# Nanobody design against Rhizobium HxsD

This site on the His-Xaa-Ser system protein HxsD from Rhizobium mixes greasy side chains with charged ones across helices, strands and loops. A binder has to cover the first kind without burying the second unpaired. Every structure and binding outcome here was computed, and none was measured.

Target sequence: MNKTTETEIRFDHSFLIQSLVMPLAAGTYRLTVDEERIEELSFAAYRILAAHLEIPSIETPSLKRQHLQVTRAEIDAALLKDQQAARSPAGEDHPSRERSSS

Starting nanobody: QVQLVESGGGLVQAGGSLRLSCAASGYTFGILDMGWFRQAPGKEREGVAAMFILIGIPLYADSVKGRFTISRDKGKNTVYLQMDSLKPEDTATYYCAALYVDEYLEEKEQWGQGTQVTVSS

Co-folded model of the target and the binder:
Amino acid sequence: MNKTTETEIRFDHSFLIQSLVMPLAAGTYRLTVDEERIEELSFAAYRILAAHLEIPSIETPSLKRQHLQVTRAEIDAALLKDQQAARSPAGEDHPSRERSSS
Amino acid sequence: QVQLVESGGGLVQAGGSLRLSCAASGYTFGILDMGWFRQAPGKEREGVAAMFILIGIPLYADSVKGRFTISRDKGKNTVYLQMDSLKPEDTATYYCAALYVDEYLEEKEQWGQGTQVTVSS
């Protein structure tokens, strides 16, 4: 009965998903979300909704693509972290450690 | 803490349309979900439509698919529910709800006061 919805999500920085030991590169990724009934009494039931992140990113050429099973909570957390990094005045990805303040 | 301001309810004849809006204000690290639930007298509250804000996916109850459309203002914490082809069985109090991350980095759920939608035959 469940349908799936495909969307694209963008990470401006490298990010980590709980099940991987190595960060994924910045880029645009296909995400497929299993649709559940929206008849639940609260949003809490949707936090564990299954989704699949296609890796590598769309920009990365590859003949083989994997679908990493994730939860909405994991993807949301990664996206929030990415958004907070984009709002940093200095850009926190500089490895030189000379952080600008503003 | 996030506050939700709902508007757009009212009385309408069957076959008519209404548009609900819900604006979230207050401090948040991010809104995760926004949407509507409804409750008719003597019935359990049920979900109507929701938007997963960060990934941009709308979801609908089967009873409203094709008639209701949820949308959002990009860059704002406001969602809209366009309700077309309304039926008397859509009569209910409609509550906006949001799931968000608060200033302590905890997920919280907030609810609006509710707005009445009445569809006459």

Numbering runs sequentially along each chain, without an antibody scheme. Mutations were always in the nanobody, and each step was compared with the reference, the best design up to that point.

Step 1. I57S altered a CDR2 residue that lay against the target's strand residues T5, T7 and V33. Predicted affinity was severely compromised. The variant could not be placed reliably, probably because serine was too small and polar to cover that surface.

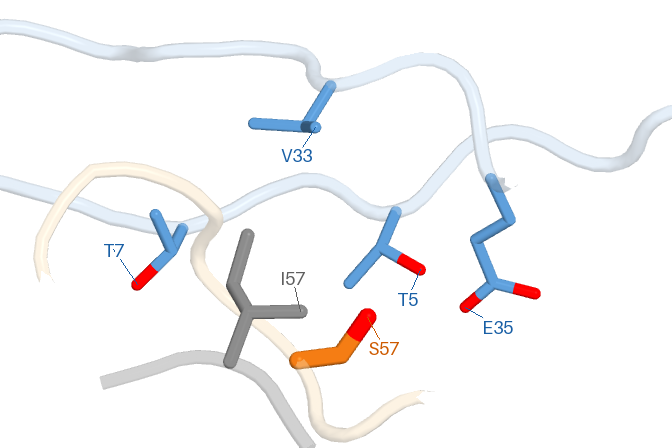
I57S overlaid on the earlier pose near target T5, T7 and V33, with the old side chain gray, the new one orange and target residues blue. Only one of the repeated predictions is pictured each time, with dashes for its possible hydrogen bonds; the description keeps to bonds found in a majority of the models.

Step 2. A97G removed a CDR3 methyl group that touched target F43. Modelled binding was on par with the reference, which was retained. G97 hardly reached F43, but the binder's W111 now met that ring and may have compensated.

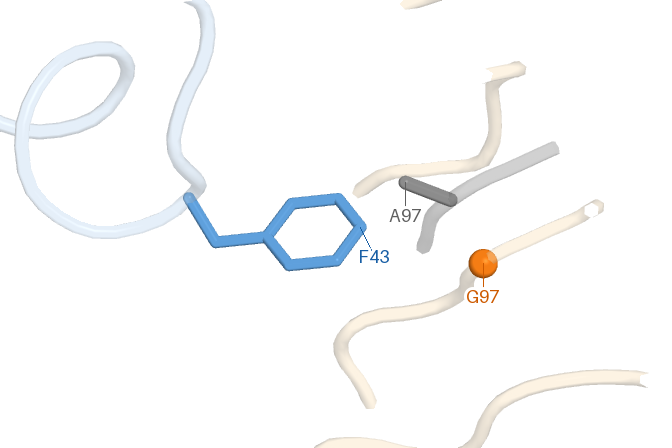
A97G beside target F43.

Step 3. I55T changed a CDR2 residue resting on target I9 and L31. Predicted affinity decreased. T55 kept only I9, suggesting that a shorter, more polar side chain covered this hydrophobic patch less well.

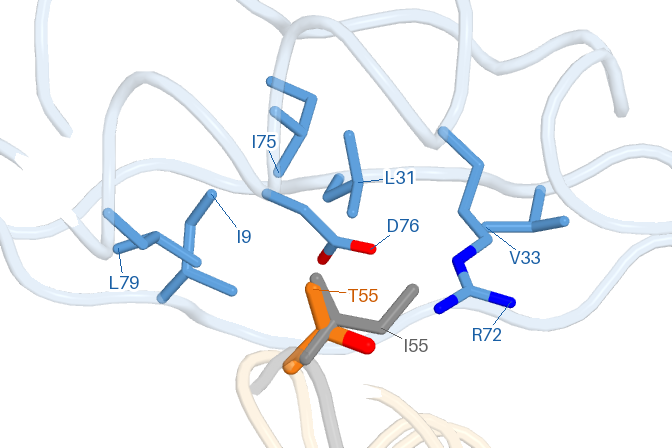
I55T with target I9, L31 and neighbors.

Step 4. L99N replaced a CDR3 leucine that contacted target F43 and R47. Expected affinity was essentially unaltered, and the mutation was not kept. N99 still met F43, so the lost R47 contact apparently mattered little or was offset by gains elsewhere.

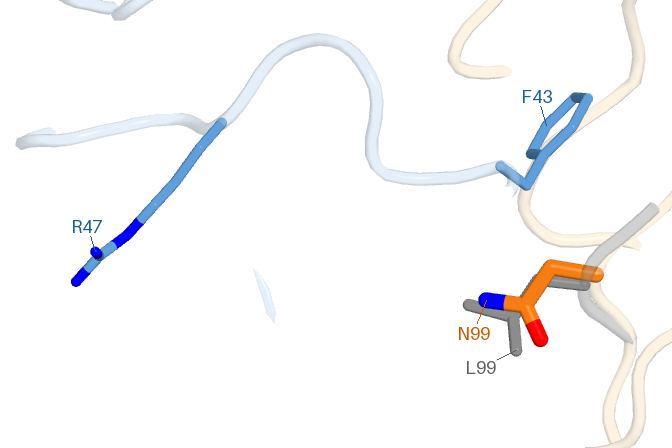
L99N beside target F43 and R47.

Step 5. Y104D changed a CDR3 residue with no lasting target contact. Computed binding matched that of the reference, which stayed. D104 also lacked a steady partner, as would suit a position outside the interface.

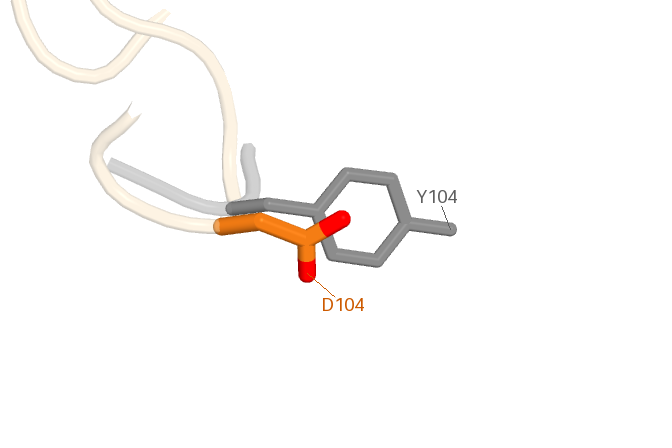
Y104D, with no target residue near enough to draw.

Step 6. D33P/A98G/E109A spanned CDR1 and CDR3. D33 had touched target F43 and formed a salt bridge with target R72, while A98 grazed F43 and E109 hydrogen-bonded to its backbone. Predicted affinity decreased sharply. No dependable complex emerged, and lost polar pairing could not be separated from possible backbone disruption by proline and glycine.

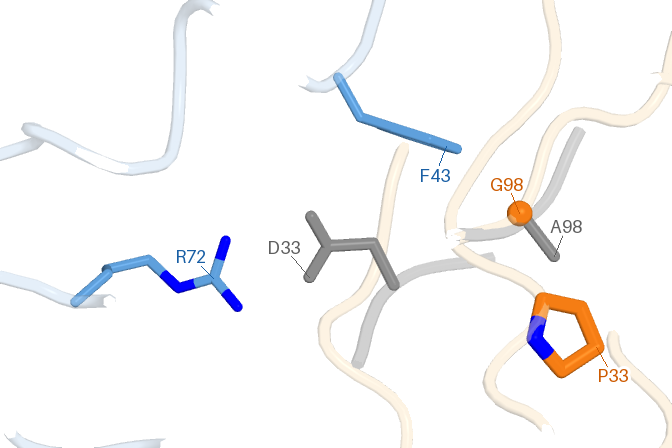
D33P/A98G overlaid on the earlier pose near target F43 and R72.

Step 7. F29Y/F52W changed two aromatics. F29 in CDR1 had a backbone hydrogen bond with target Q84, and F52 in CDR2 lay against target Y46, L49 and R72. Predicted affinity improved, and this became the reference. Y29 rested on target L80 and Q84. W52 contacted target L31, V33, R72 and I75, with hydrogen bonds to D76 and the Y46 backbone. Indole offers both a broad face and an NH donor, which plausibly suited this mixed pocket, although neither mutation was tested alone.

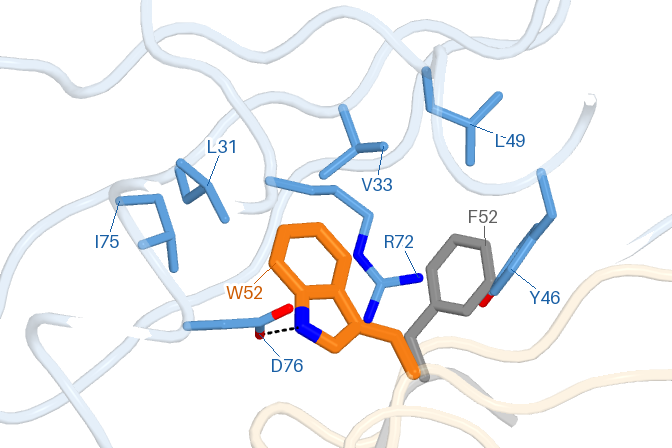
F52W among target L31, V33, Y46, R72, I75 and D76.

Step 8. W52R/L59I/A97F altered that pocket tryptophan, the CDR2 leucine lying on target E35, L41 and Y46, and the alanine against target F43. Modelled binding was far weaker than the reference's. The variant found no credible placement. Putting arginine near target R72 or crowding F43 could each have contributed.

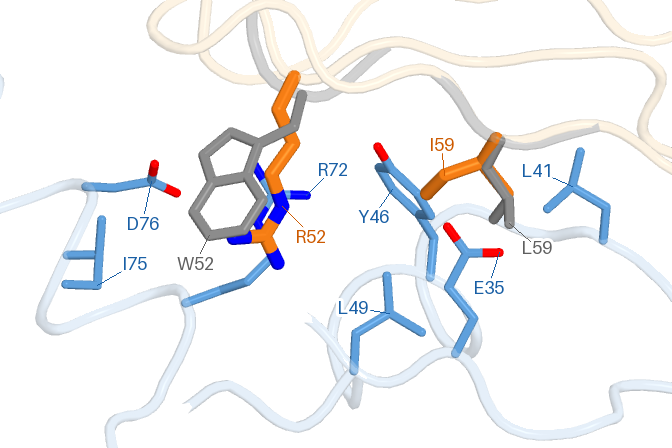
W52R/L59I overlaid on the earlier pose near target E35, Y46, R72 and D76.

Step 9. W52Y/L54Q changed the tryptophan bonded to target D76 and a CDR2 leucine lying on the target helix at D76, L79 and L80. Expected affinity fell steeply. The binding geometry was uncertain, perhaps because both mutations reduced hydrophobic coverage.

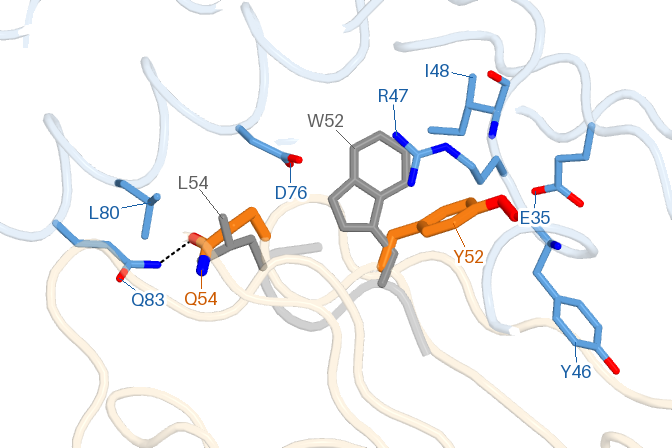
W52Y/L54Q with target Y46, D76 and L80.

Step 10. L54Y changed only the leucine on target D76, L79 and L80. Predicted affinity was compromised. Y54 touched target L79 and hydrogen-bonded to Q83 but lost D76 and L80. The new bond apparently did not repay the loss of leucine's fit against the helix.

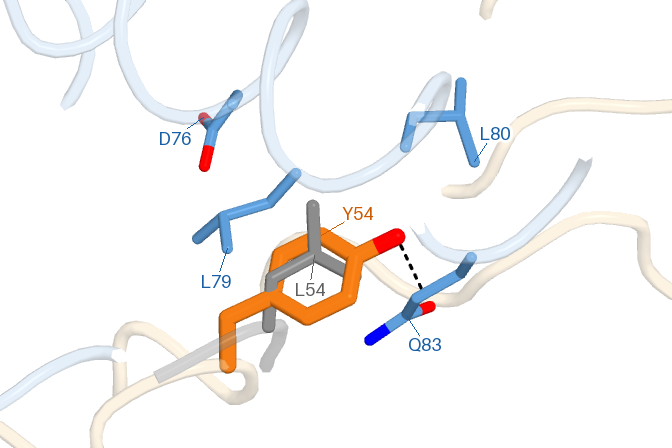
L54Y beside target D76, L79, L80 and Q83.

Step 11. D33N/L54K replaced the same helix-facing leucine and the aspartate that, in this reference, touched target F43 and Y46 and paired with R47 and R72. Computed binding was much weaker than the reference's. No trustworthy arrangement was found. Neutralizing the arginines' partner and placing a charge beside target leucines were both plausible causes.

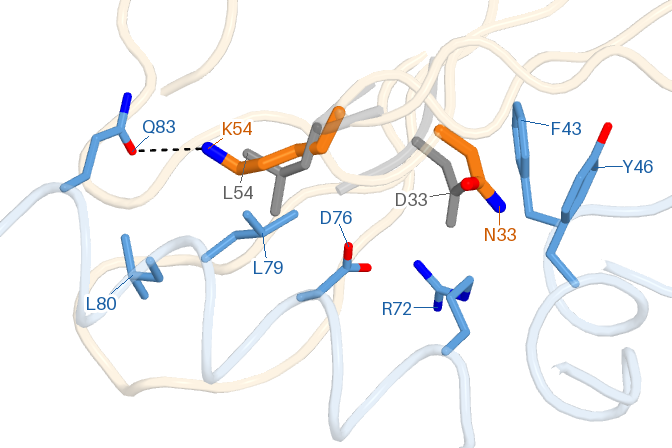
D33N/L54K near target F43, R72, L79 and L80.

Step 12. A50L enlarged a CDR2 residue that touched only target Y46. Predicted affinity increased, and the variant became the reference. L50 reached target L41 and F43 as well as Y46, so it probably filled spare room within this hydrophobic cluster.

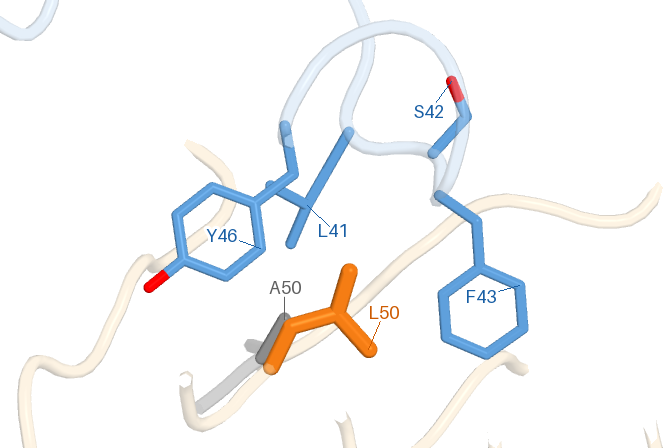
A50L among target L41, F43 and Y46.

Step 13. L99T changed a leucine whose only partner was now target F43. Expected affinity was about unaltered, and the reference stood. T99 kept that contact, which together with step 4 suggested a tolerant position.

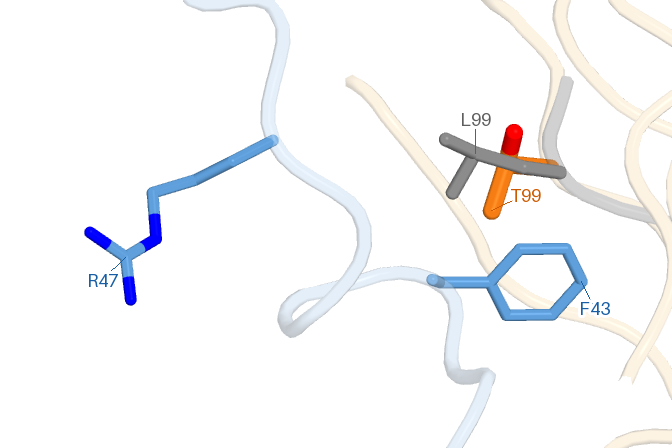
L99T beside target F43 and R47.

Step 14. L32P/W52N/I57V altered three contact residues. L32 in CDR1 touched target D76 and made a backbone hydrogen bond with R72, W52 occupied the neighboring pocket, and I57 covered target T5, T7 and V33. Modelled binding was far below that of the reference. The complex could not be modelled reliably. Proline may have distorted CDR1, while the other mutations removed packing surface.

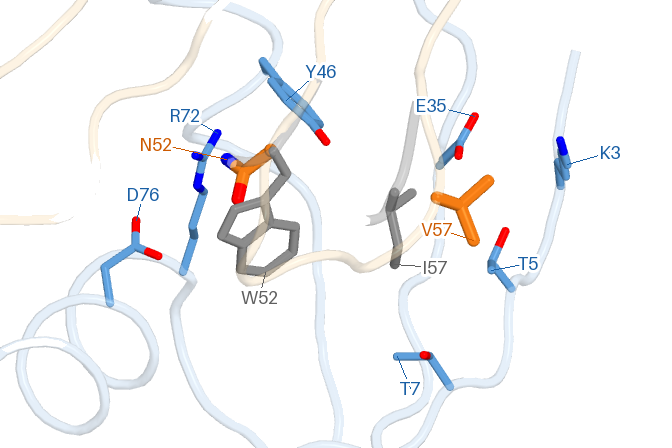
W52N/I57V overlaid on the earlier pose near target T5, T7, Y46, R72 and D76.

Step 15. L59F/Y104D/L105G changed the leucine on target E35, L41 and Y46, plus two CDR3 residues without steady contacts. Predicted affinity increased, and all three mutations entered the reference. F59 met target V33, E35, Y46 and L49, while the binder's W52 gained L31 and L49 but lost its bond to the Y46 backbone. D104 and G105 still had no steady partners. Packing by the ring was therefore the likeliest explanation, though a CDR3 effect was not excluded.

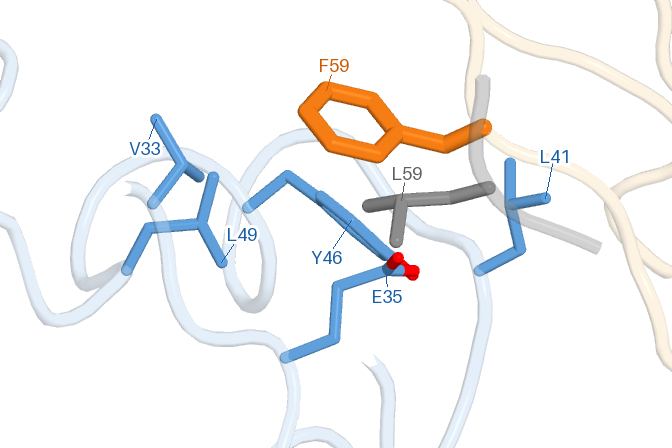
L59F among target V33, E35, Y46 and L49.

Step 16. L32I/F59L changed the leucine at target R72 and D76 and the phenylalanine on target V33, E35, Y46 and L49. Expected affinity was compromised. I32 preserved its predecessor's contacts, whereas L59 traded V33 and L49 for I38 and L41. This pointed again to the ring's value without isolating it.

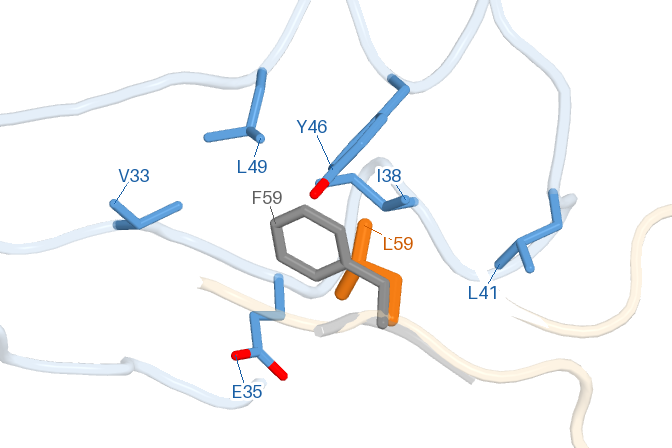
F59L with target V33, I38, L41, Y46 and L49.

Step 17. Y29R/D33N/I57T replaced the tyrosine on target L80 and Q84, the aspartate paired with target R72, and the isoleucine on target T5 and T7. Computed binding was much weaker than the reference's. R29 and T57 only grazed the target, and N33 touched F43 and Y46 without a salt bridge. The binder's E107 paired with R72 instead, which apparently could not offset the combined losses.

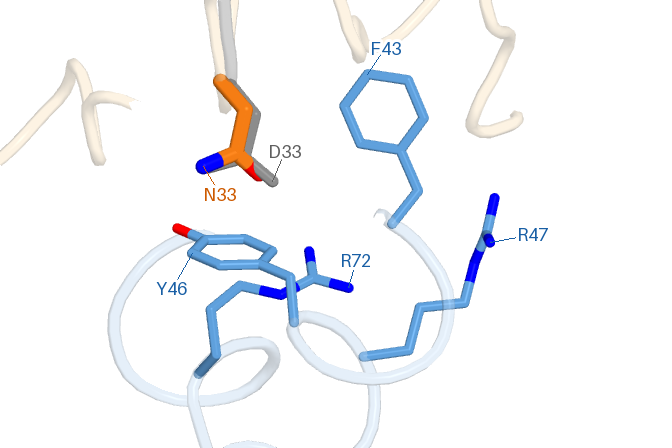
D33N near target F43, Y46, R47 and R72.

Step 18. L32K/D33M/A98V changed both CDR1 residues bonded to target R72 and the alanine skimming target F43. Predicted affinity dropped greatly. K32 brought a positive charge close to R72, M33 touched the arginine without pairing with it, and V98 still hardly reached F43. Unfavorable electrostatics seemed the likeliest cause.

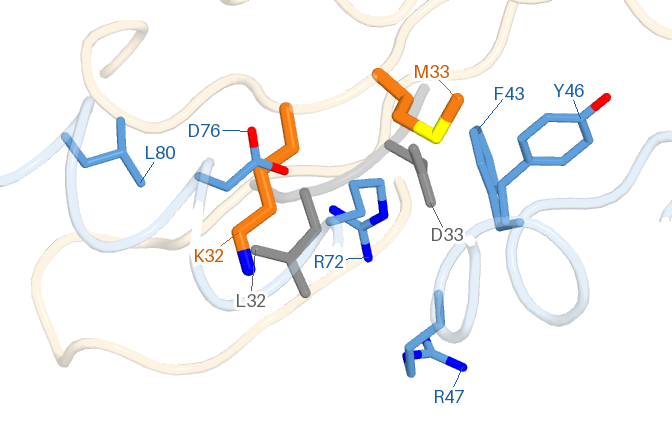
L32K/D33M near target F43, R72 and D76.

Step 19. W52D/F59Y/L99M altered the tryptophan bonded to target D76, the ring on target V33, E35, Y46 and L49, and the leucine at target F43 and R47. Expected affinity was heavily compromised, and the binder shifted. D52 formed a salt bridge with target R72 but sat near the like-charged D76 and lost contact with L31, V33, L49 and I75. Y59 hydrogen-bonded to the target backbone at E36 and I38, and M99 kept only F43. The new polar bonds probably could not make up for the repulsion and lost packing.

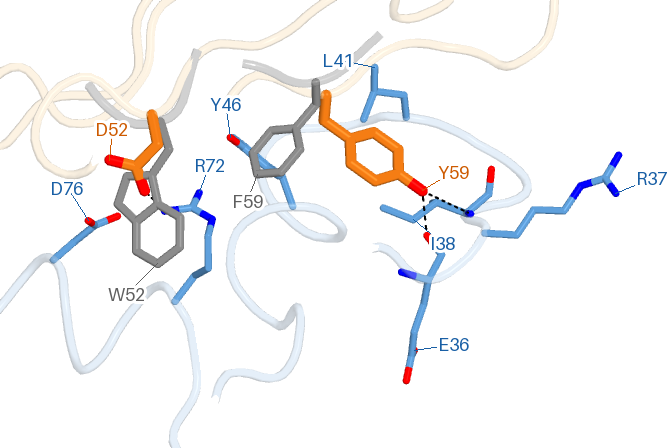
W52D/F59Y near target E36, I38, Y46, R72 and D76.

The best design came from step 15 and carried F29Y/A50L/F52W/L59F/Y104D/L105G. Its predicted binding was far stronger than that of the starting nanobody, and its interface was modelled with confidence.

Final nanobody: QVQLVESGGGLVQAGGSLRLSCAASGYTYGILDMGWFRQAPGKEREGVALMWILIGIPFYADSVKGRFTISRDKGKNTVYLQMDSLKPEDTATYYCAALYVDEDGEEKEQWGQGTQVTVSS

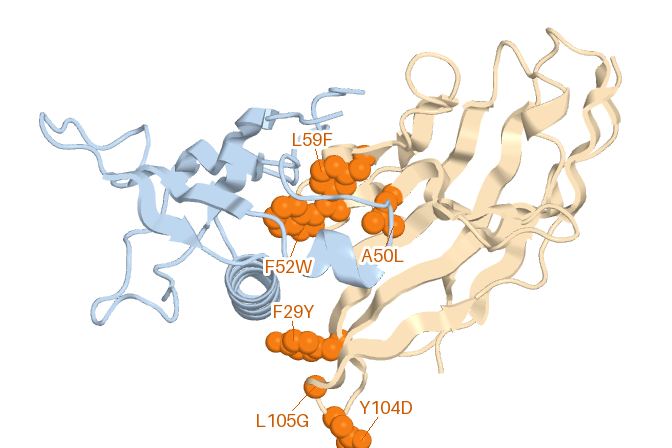
The final complex, with the target pale blue, the binder pale orange and side chains that differ from the start as orange spheres.

Overall, the predictions favored a hydrophobic CDR2. Single mutations supported leucine at binder position 50 against target L41, F43 and Y46, leucine at 54 on the target helix, and isoleucines at 55 and 57 over the target strands. Combined mutations suggested tryptophan at 52, with its hydrogen bond to target D76, and phenylalanine at 59 beside target Y46 and L49. They also favored keeping the binder's D33 paired with target R72, although it was never changed alone. Y29 was carried forward without a separate test, and binder positions 97, 99 and 104 tolerated the single changes tried.

The predictions argued against small polar residues at 55 and 57, tyrosine at 54 and, less directly, positive charge near target R72 or any charge at 52. New hydrogen bonds or salt bridges did not rescue predicted binding when they came at the expense of hydrophobic packing.